# Shaping a nanobody against DNA-binding protein HRm

The target is DNA-binding protein HRm from Methylobacteriaceae, possibly just one domain of it. The site lies near its N-terminus, where helices and adjoining loops mix hydrophobic and acidic side chains.

Target sequence: MTLVELELVLADRLGLDAQETSRVVRGALALVAERLATGEDVKLQGFGRFSASERPARRRKDPRDGRDLDVPARRAAVFRPSRLLRERLNKPEGR

Starting nanobody: QVQLVESGGGLVQPGRSLRLSCAASGYSVSTNAMAWYRQAPGKQRELVASILRNGSTLYADSVKGRFTISRDNGKNTVYLQMNSLKPEDTAVYYCNVFMKDYWGQGTQVTVSS

Every structure and outcome here is a computed prediction, with nothing measured in a laboratory. Numbering runs sequentially along each chain, without an antibody scheme. Residues discussed with numbers up to 22 are the target's, and those from 29 upward are the binder's. Each round alters the working design, the best so far.

## Round 1

Val29 in CDR1 has no steady target contact, while Leu52 in CDR2 rests against Leu8, Ala11 and Asp12. What follows from Val29Ile and Leu52Ile?

The variant is superior by the score and becomes the working design. Ile29 stays off the target, Ile52 loses Leu8, and Leu58 gains Ser22. These contacts do not explain the improvement.

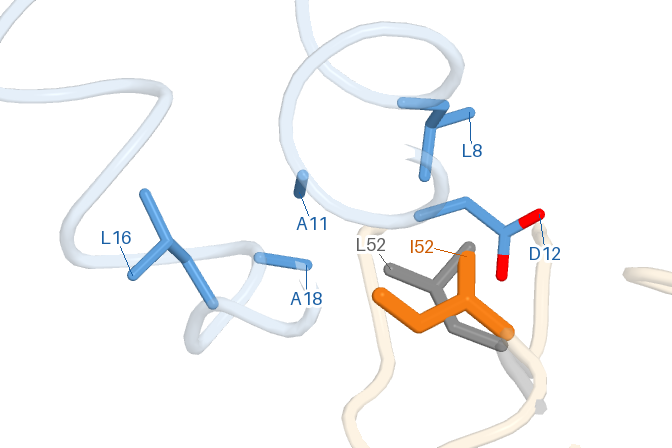
Leu52Ile near Leu8, Ala11 and Asp12, with the old side chain gray, the new one orange and target residues blue. Here and below, any dashes link polar atoms that lie close in one sampled model; the description keeps to bonds found in a majority of the models.

## Round 2

Arg53 in CDR2 holds Asp12 through a salt bridge and hydrogen bonds, and Phe98 in CDR3 covers Glu5, Leu8 and Val9. How do Arg53Asn and Phe98Lys fare?

By the score they are far inferior. No reliable binding arrangement emerges. Losing the charge pair or placing lysine on hydrophobic surface could be responsible.

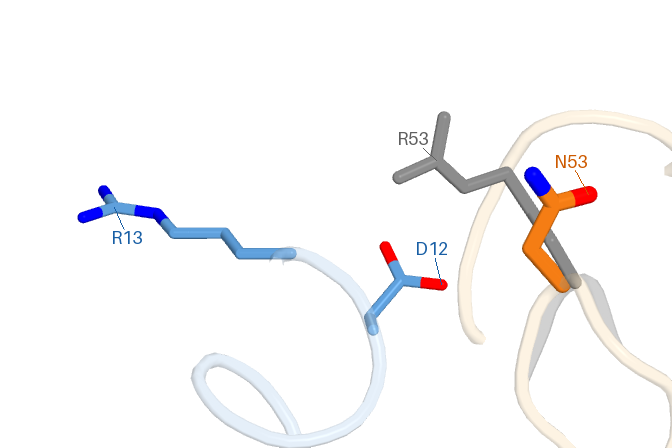
Arg53Asn beside target Asp12 and Arg13.

## Round 3

Ile52 touches Ala11 and Asp12, while Leu58 in CDR2 meets Val4, Leu8, Ala18, Gln19 and Ser22. What do Ile52Leu and Leu58Tyr bring?

The result is superior by the score, and both changes enter the working design. Leu52 recovers Leu8, and Tyr58 touches only Val4 and Leu8. Ala33 now meets Asp12, Ser56 regains a hydrogen bond to Asp17, and Thr57's backbone bonds to Gln19. The ring may seat CDR2 better, though it is not tested alone.

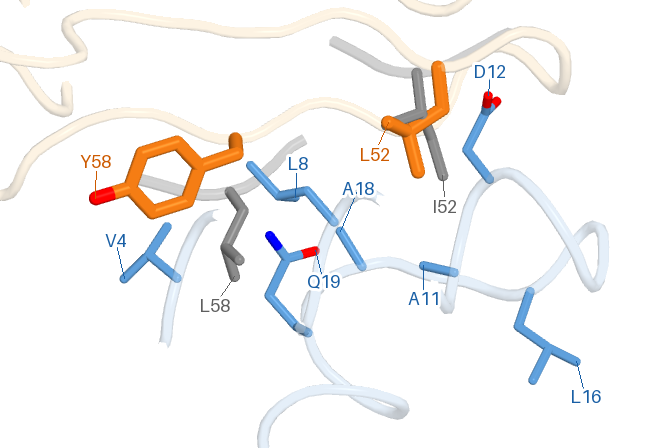
Leu58Tyr and Ile52Leu around target Val4, Leu8, Ala11 and Asp12.

## Round 4

Ala33 in CDR1 sits against Asp12, and Met99 in CDR3 reaches Met1, Glu5 and Val9. Do Ala33Ser and Met99Leu help?

This pair proves far inferior by the score. Ser33 hydrogen-bonds to Asp12, but Arg53 loses part of its hold there, and Leu99 misses Met1. The new bond may come at the expense of existing ones.

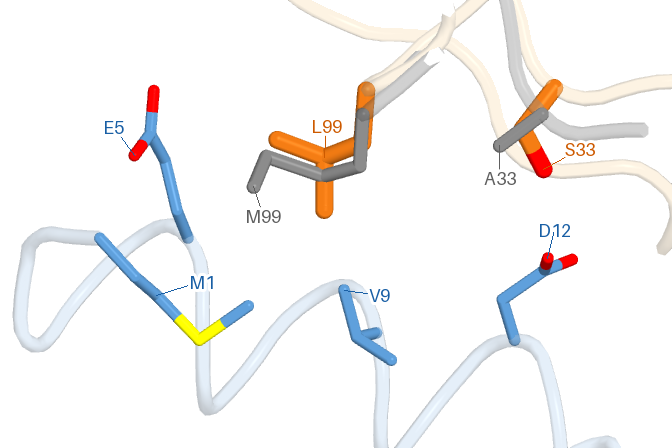
Met99Leu and Ala33Ser with target Met1, Glu5, Val9 and Asp12.

## Round 5

Ser50 in CDR2 only grazes Leu8, which Leu52 contacts along with Ala11 and Asp12. What happens with Ser50Asn and Leu52Phe?

The score marks the variant as far inferior. Its placement on the target is uncertain, perhaps because larger side chains crowd the helix.

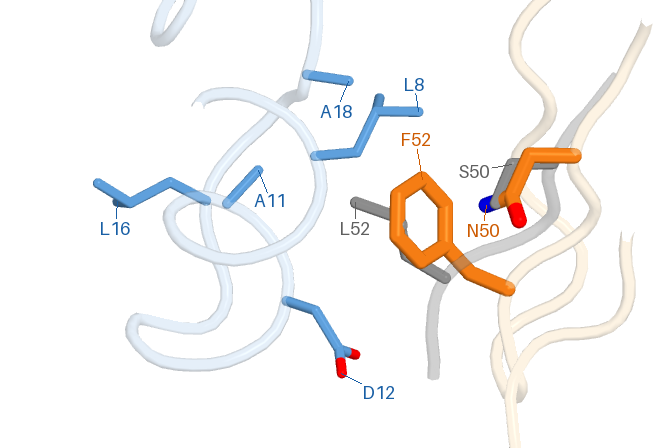
Leu52Phe and Ser50Asn near target Leu8, Ala11 and Asp12.

## Round 6

Thr31 in CDR1 makes no lasting contact, whereas Met99 spans Met1, Glu5 and Val9. Where do Thr31Ser and Met99Gly lead?

They give a design inferior by the score. Ser31 remains uninvolved, Gly99 scarcely reaches Val9, and Leu52 loses Leu8. Reduced hydrophobic cover is the likely cost.

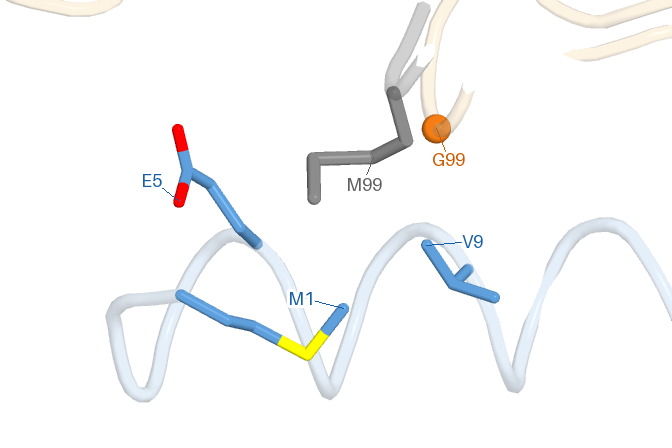
Met99Gly opposite target Met1, Glu5 and Val9.

## Round 7

In CDR2, Ser56 hydrogen-bonds to Asp17 and the Ala18 backbone, while Thr57's backbone bonds to Gln19. How do Ser56Thr and Thr57Gln compare?

By the score, they are inferior to the working design. All three bonds disappear, and Leu52 slips off Leu8 and Ala11. Threonine keeps a hydroxyl, but its extra methyl may spoil the approach.

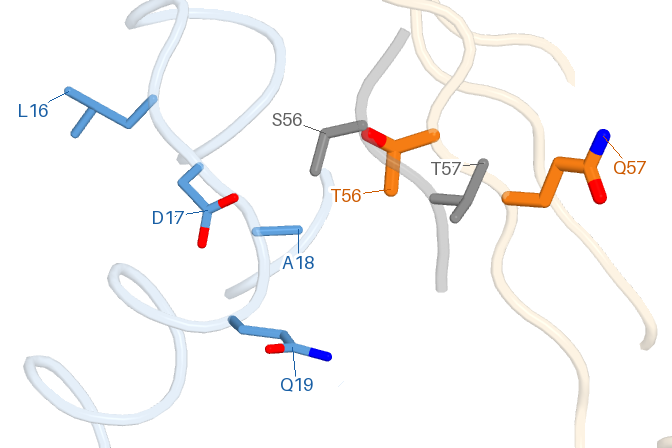
Ser56Thr and Thr57Gln alongside target Asp17, Ala18 and Gln19.

## Round 8

Tyr58 lies against Val4 and Leu8, and Met99 against Met1, Glu5 and Val9. What comes of Tyr58Leu with Met99Leu?

A far inferior design results, by the score. Leu58 trades Val4 for Ala18 and Gln19, Leu99 keeps only Val9, and Thr57's bond vanishes. New contacts at Leu47 and Ser50 apparently cannot compensate.

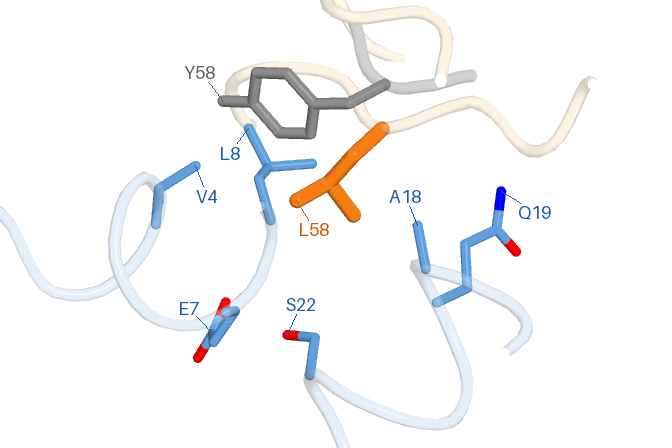
Tyr58Leu among target Val4, Leu8, Ala18 and Gln19.

## Round 9

Ala33 touches Asp12, and Met99 touches Met1, Glu5 and Val9. What if Ala33Val accompanies Met99Leu?

The combination is inferior by the score. Val33 still meets Asp12, but Leu99 retains only Glu5, and framework Tyr37 loses its hydrogen bond to that residue. Leucine again misses Met1, suggesting that methionine's flexible reach matters.

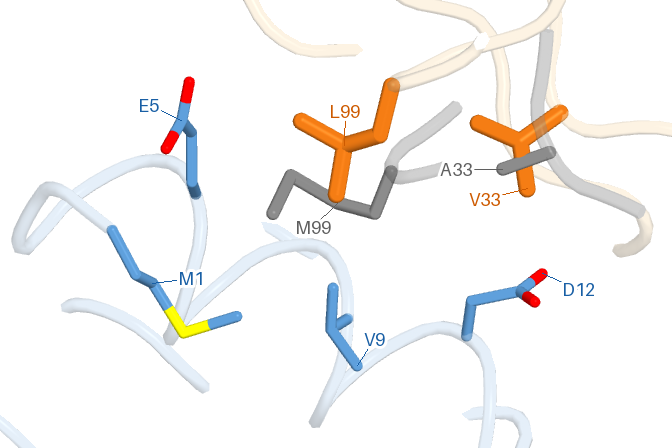
Met99Leu and Ala33Val facing target Met1, Glu5, Val9 and Asp12.

## Round 10

Leu52 contacts Leu8, Ala11 and Asp12, while Phe98 contacts Glu5, Leu8 and Val9. What is the effect of Leu52Phe and Phe98Tyr?

On the score, this variant is far inferior. It finds no dependable position on the target. Phe52 is shared with round 5, so its bulk is suspect, although the added hydroxyl at 98 may contribute.

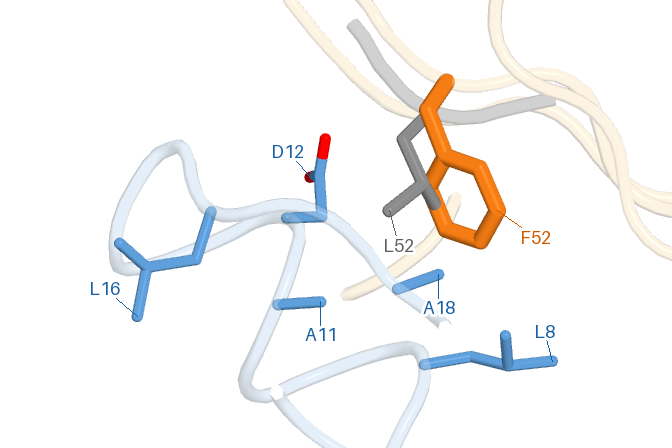
Leu52Phe beside target Leu8, Ala11 and Asp12.

## Round 11

Leu52 and Tyr58 share Leu8, with the former also on Ala11 and Asp12 and the latter on Val4. How does the binder take Leu52Val and Tyr58Leu?

It comes out far inferior by the score. Val52 reaches only Asp12. Leu58 spreads to Ala18, Gln19 and Ser22, but the bonds to Asp17 and Gln19 go. Valine is probably too short to cover the helix.

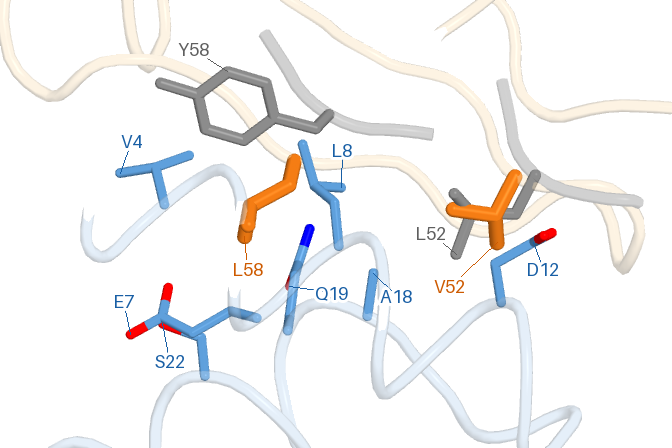
Tyr58Leu and Leu52Val near target Val4, Leu8, Asp12 and Ala18.

## Round 12

Arg53 pairs with Asp12, and Ser56 bonds to Asp17 and Ala18. What do Arg53Ser and Ser56Thr do?

Together they are far inferior by the score. Ser53 hydrogen-bonds to Asp12 without a salt bridge, and Thr56 has no stable contact. A neutral hydroxyl seems a poor substitute for arginine.

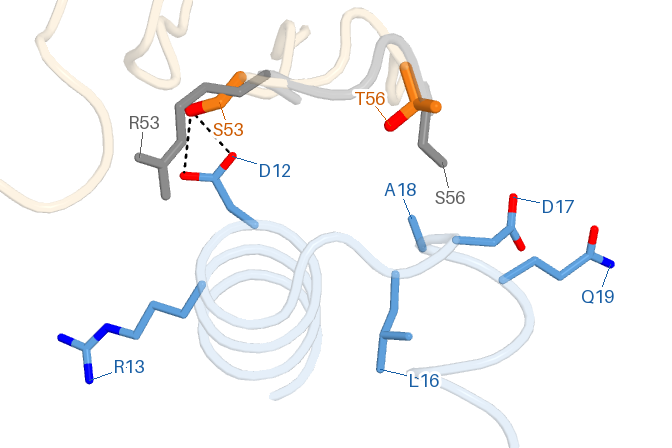
Arg53Ser and Ser56Thr with target Asp12, Asp17 and Ala18.

## Round 13

Arg53 engages Asp12's side chain and backbone, while Met99 covers Met1, Glu5 and Val9. How do Arg53His and Met99Val perform?

The score places them as far inferior. His53 still contacts Asp12 but, being mostly neutral, forms no salt bridge. Val99 merely brushes Arg13. Both losses plausibly contribute.

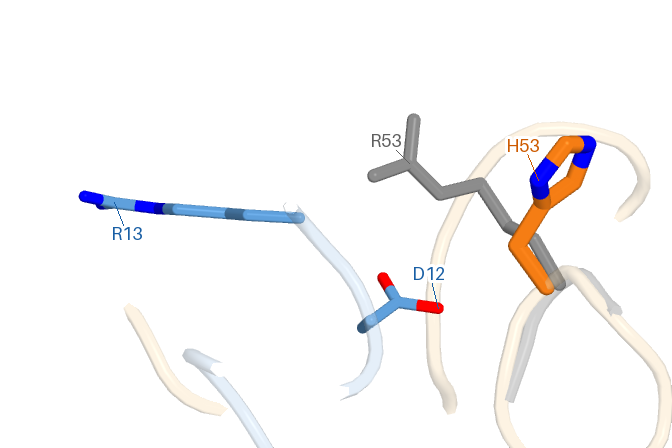
Arg53His next to target Asp12 and Arg13.

## Round 14

Ser56 bonds to Asp17 and Ala18, and Thr57 to Gln19. What results from Ser56Asp and Thr57Ile?

The design is far inferior by the score. Asp56 keeps the Ala18 bond but brings its negative charge close to Asp17, making repulsion likely. Ile57 loses Gln19.

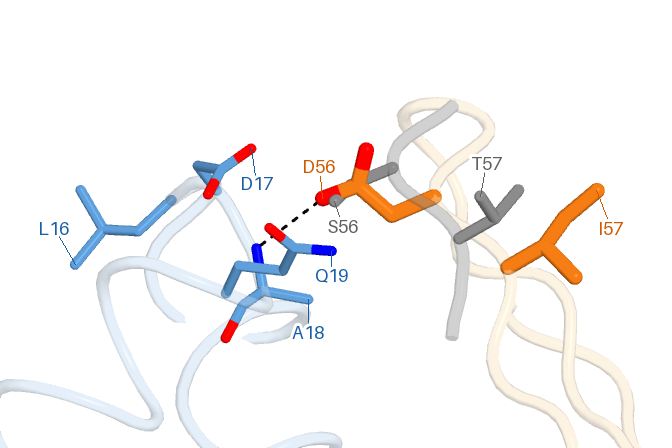
Ser56Asp and Thr57Ile by target Asp17, Ala18 and Gln19.

## Round 15

Leu52 meets Leu8, Ala11 and Asp12, and Tyr58 meets Val4 and Leu8. Where do Leu52Thr and Tyr58Leu land?

By the score, the pair is far inferior. Thr52 keeps only Asp12, and Leu58 touches Val4, Ala18 and Gln19. Asn54 in CDR2 loses its bonds to the Gly15 and Leu16 backbone. With neither new residue on Leu8, the loop may sit less securely.

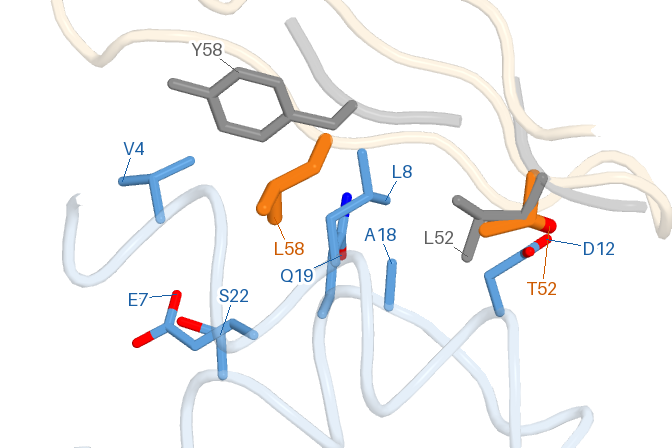
Tyr58Leu and Leu52Thr around target Val4, Leu8, Asp12 and Ala18.

## Round 16

Between them, Leu52 and Phe98 cover Glu5, Leu8, Val9, Ala11 and Asp12. What happens under Leu52Asn and Phe98Asn?

The outcome is far inferior by the score. Asn52 touches only Asp12, Asn98 skims Val9 and Asp12, and Asn54 again loses both bonds. Polar amides appear ill suited to this largely hydrophobic face.

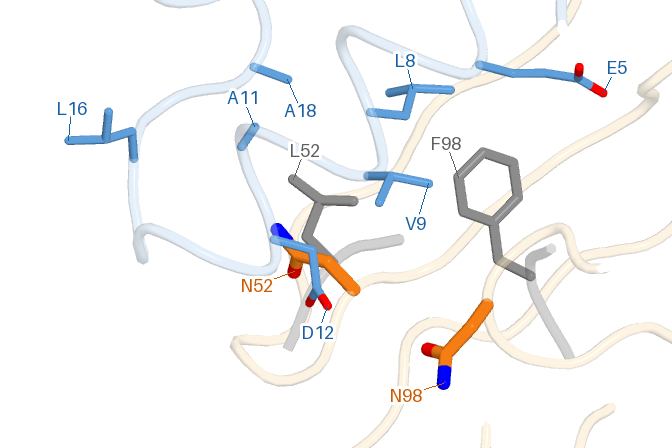
Leu52Asn and Phe98Asn over target Glu5, Leu8, Val9 and Ala11.

## Round 17

Ala33 rests on Asp12, which Arg53 holds through charge and hydrogen bonds. How do Ala33Asn and Arg53Lys turn out?

They rank as far inferior by the score. Asn33 gains a hydrogen bond to Asp12, and Lys53 preserves the salt bridge but none of arginine's other contacts. Charge alone may be insufficient, or Asn33 may interfere.

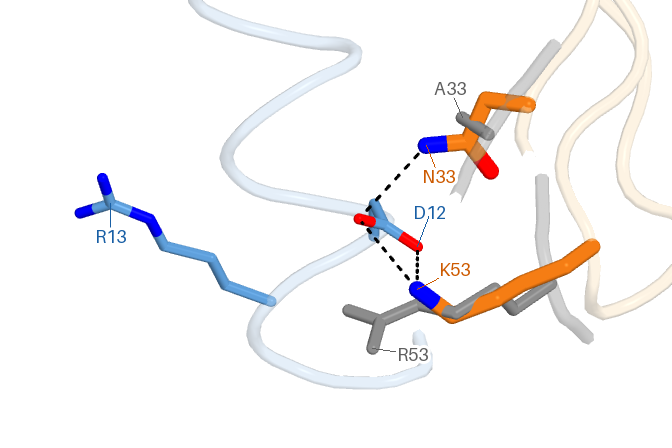
Arg53Lys and Ala33Asn near target Asp12 and Arg13.

## Round 18

Ser50 lightly touches Leu8, and Phe98 lies across Glu5, Leu8 and Val9. What do Ser50Leu and Phe98His yield?

This variant is far inferior by the score. No trustworthy complex is predicted, so crowding at 50 and a more polar ring at 98 remain only possible causes.

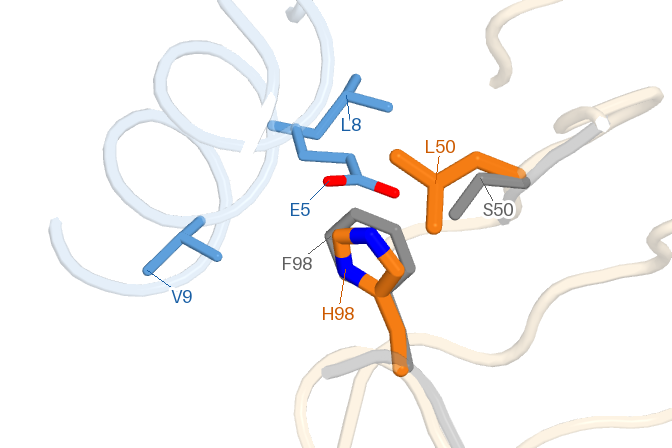
Phe98His and Ser50Leu, overlaid on the earlier design's pose, with target Glu5, Leu8 and Val9.

## What the target wants

The best design comes from round 3 and differs from the start by Val29Ile and Leu58Tyr. It is far superior to the start by the score, with moderate confidence in its predicted interface.

Final nanobody: QVQLVESGGGLVQPGRSLRLSCAASGYSISTNAMAWYRQAPGKQRELVASILRNGSTYYADSVKGRFTISRDNGKNTVYLQMNSLKPEDTAVYYCNVFMKDYWGQGTQVTVSS

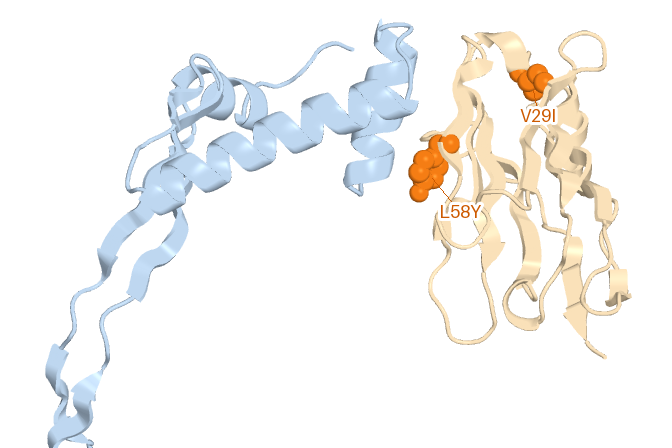
The final complex, with the target pale blue, the binder pale orange and side chains differing from the start as orange spheres.

Because changes come in pairs, preferences at single positions are inferences. The predictions favor hydrophobic cover of the target's first helix: Leu52, Tyr58 and Phe98 around Leu8, with flexible Met99 reaching Met1 and Val9. They also favor polar partners for its acidic residues, with Arg53 on Asp12, Tyr37 on Glu5 and Ser56 on Asp17. Asn54 and Thr57 add hydrogen bonds at the neighboring turn.

The predictions argue against enlarging Ala33 or Ser50, putting short, polar or aromatic residues at 52, making 98 more polar, shortening 99, replacing Arg53, or placing negative charge beside Asp17.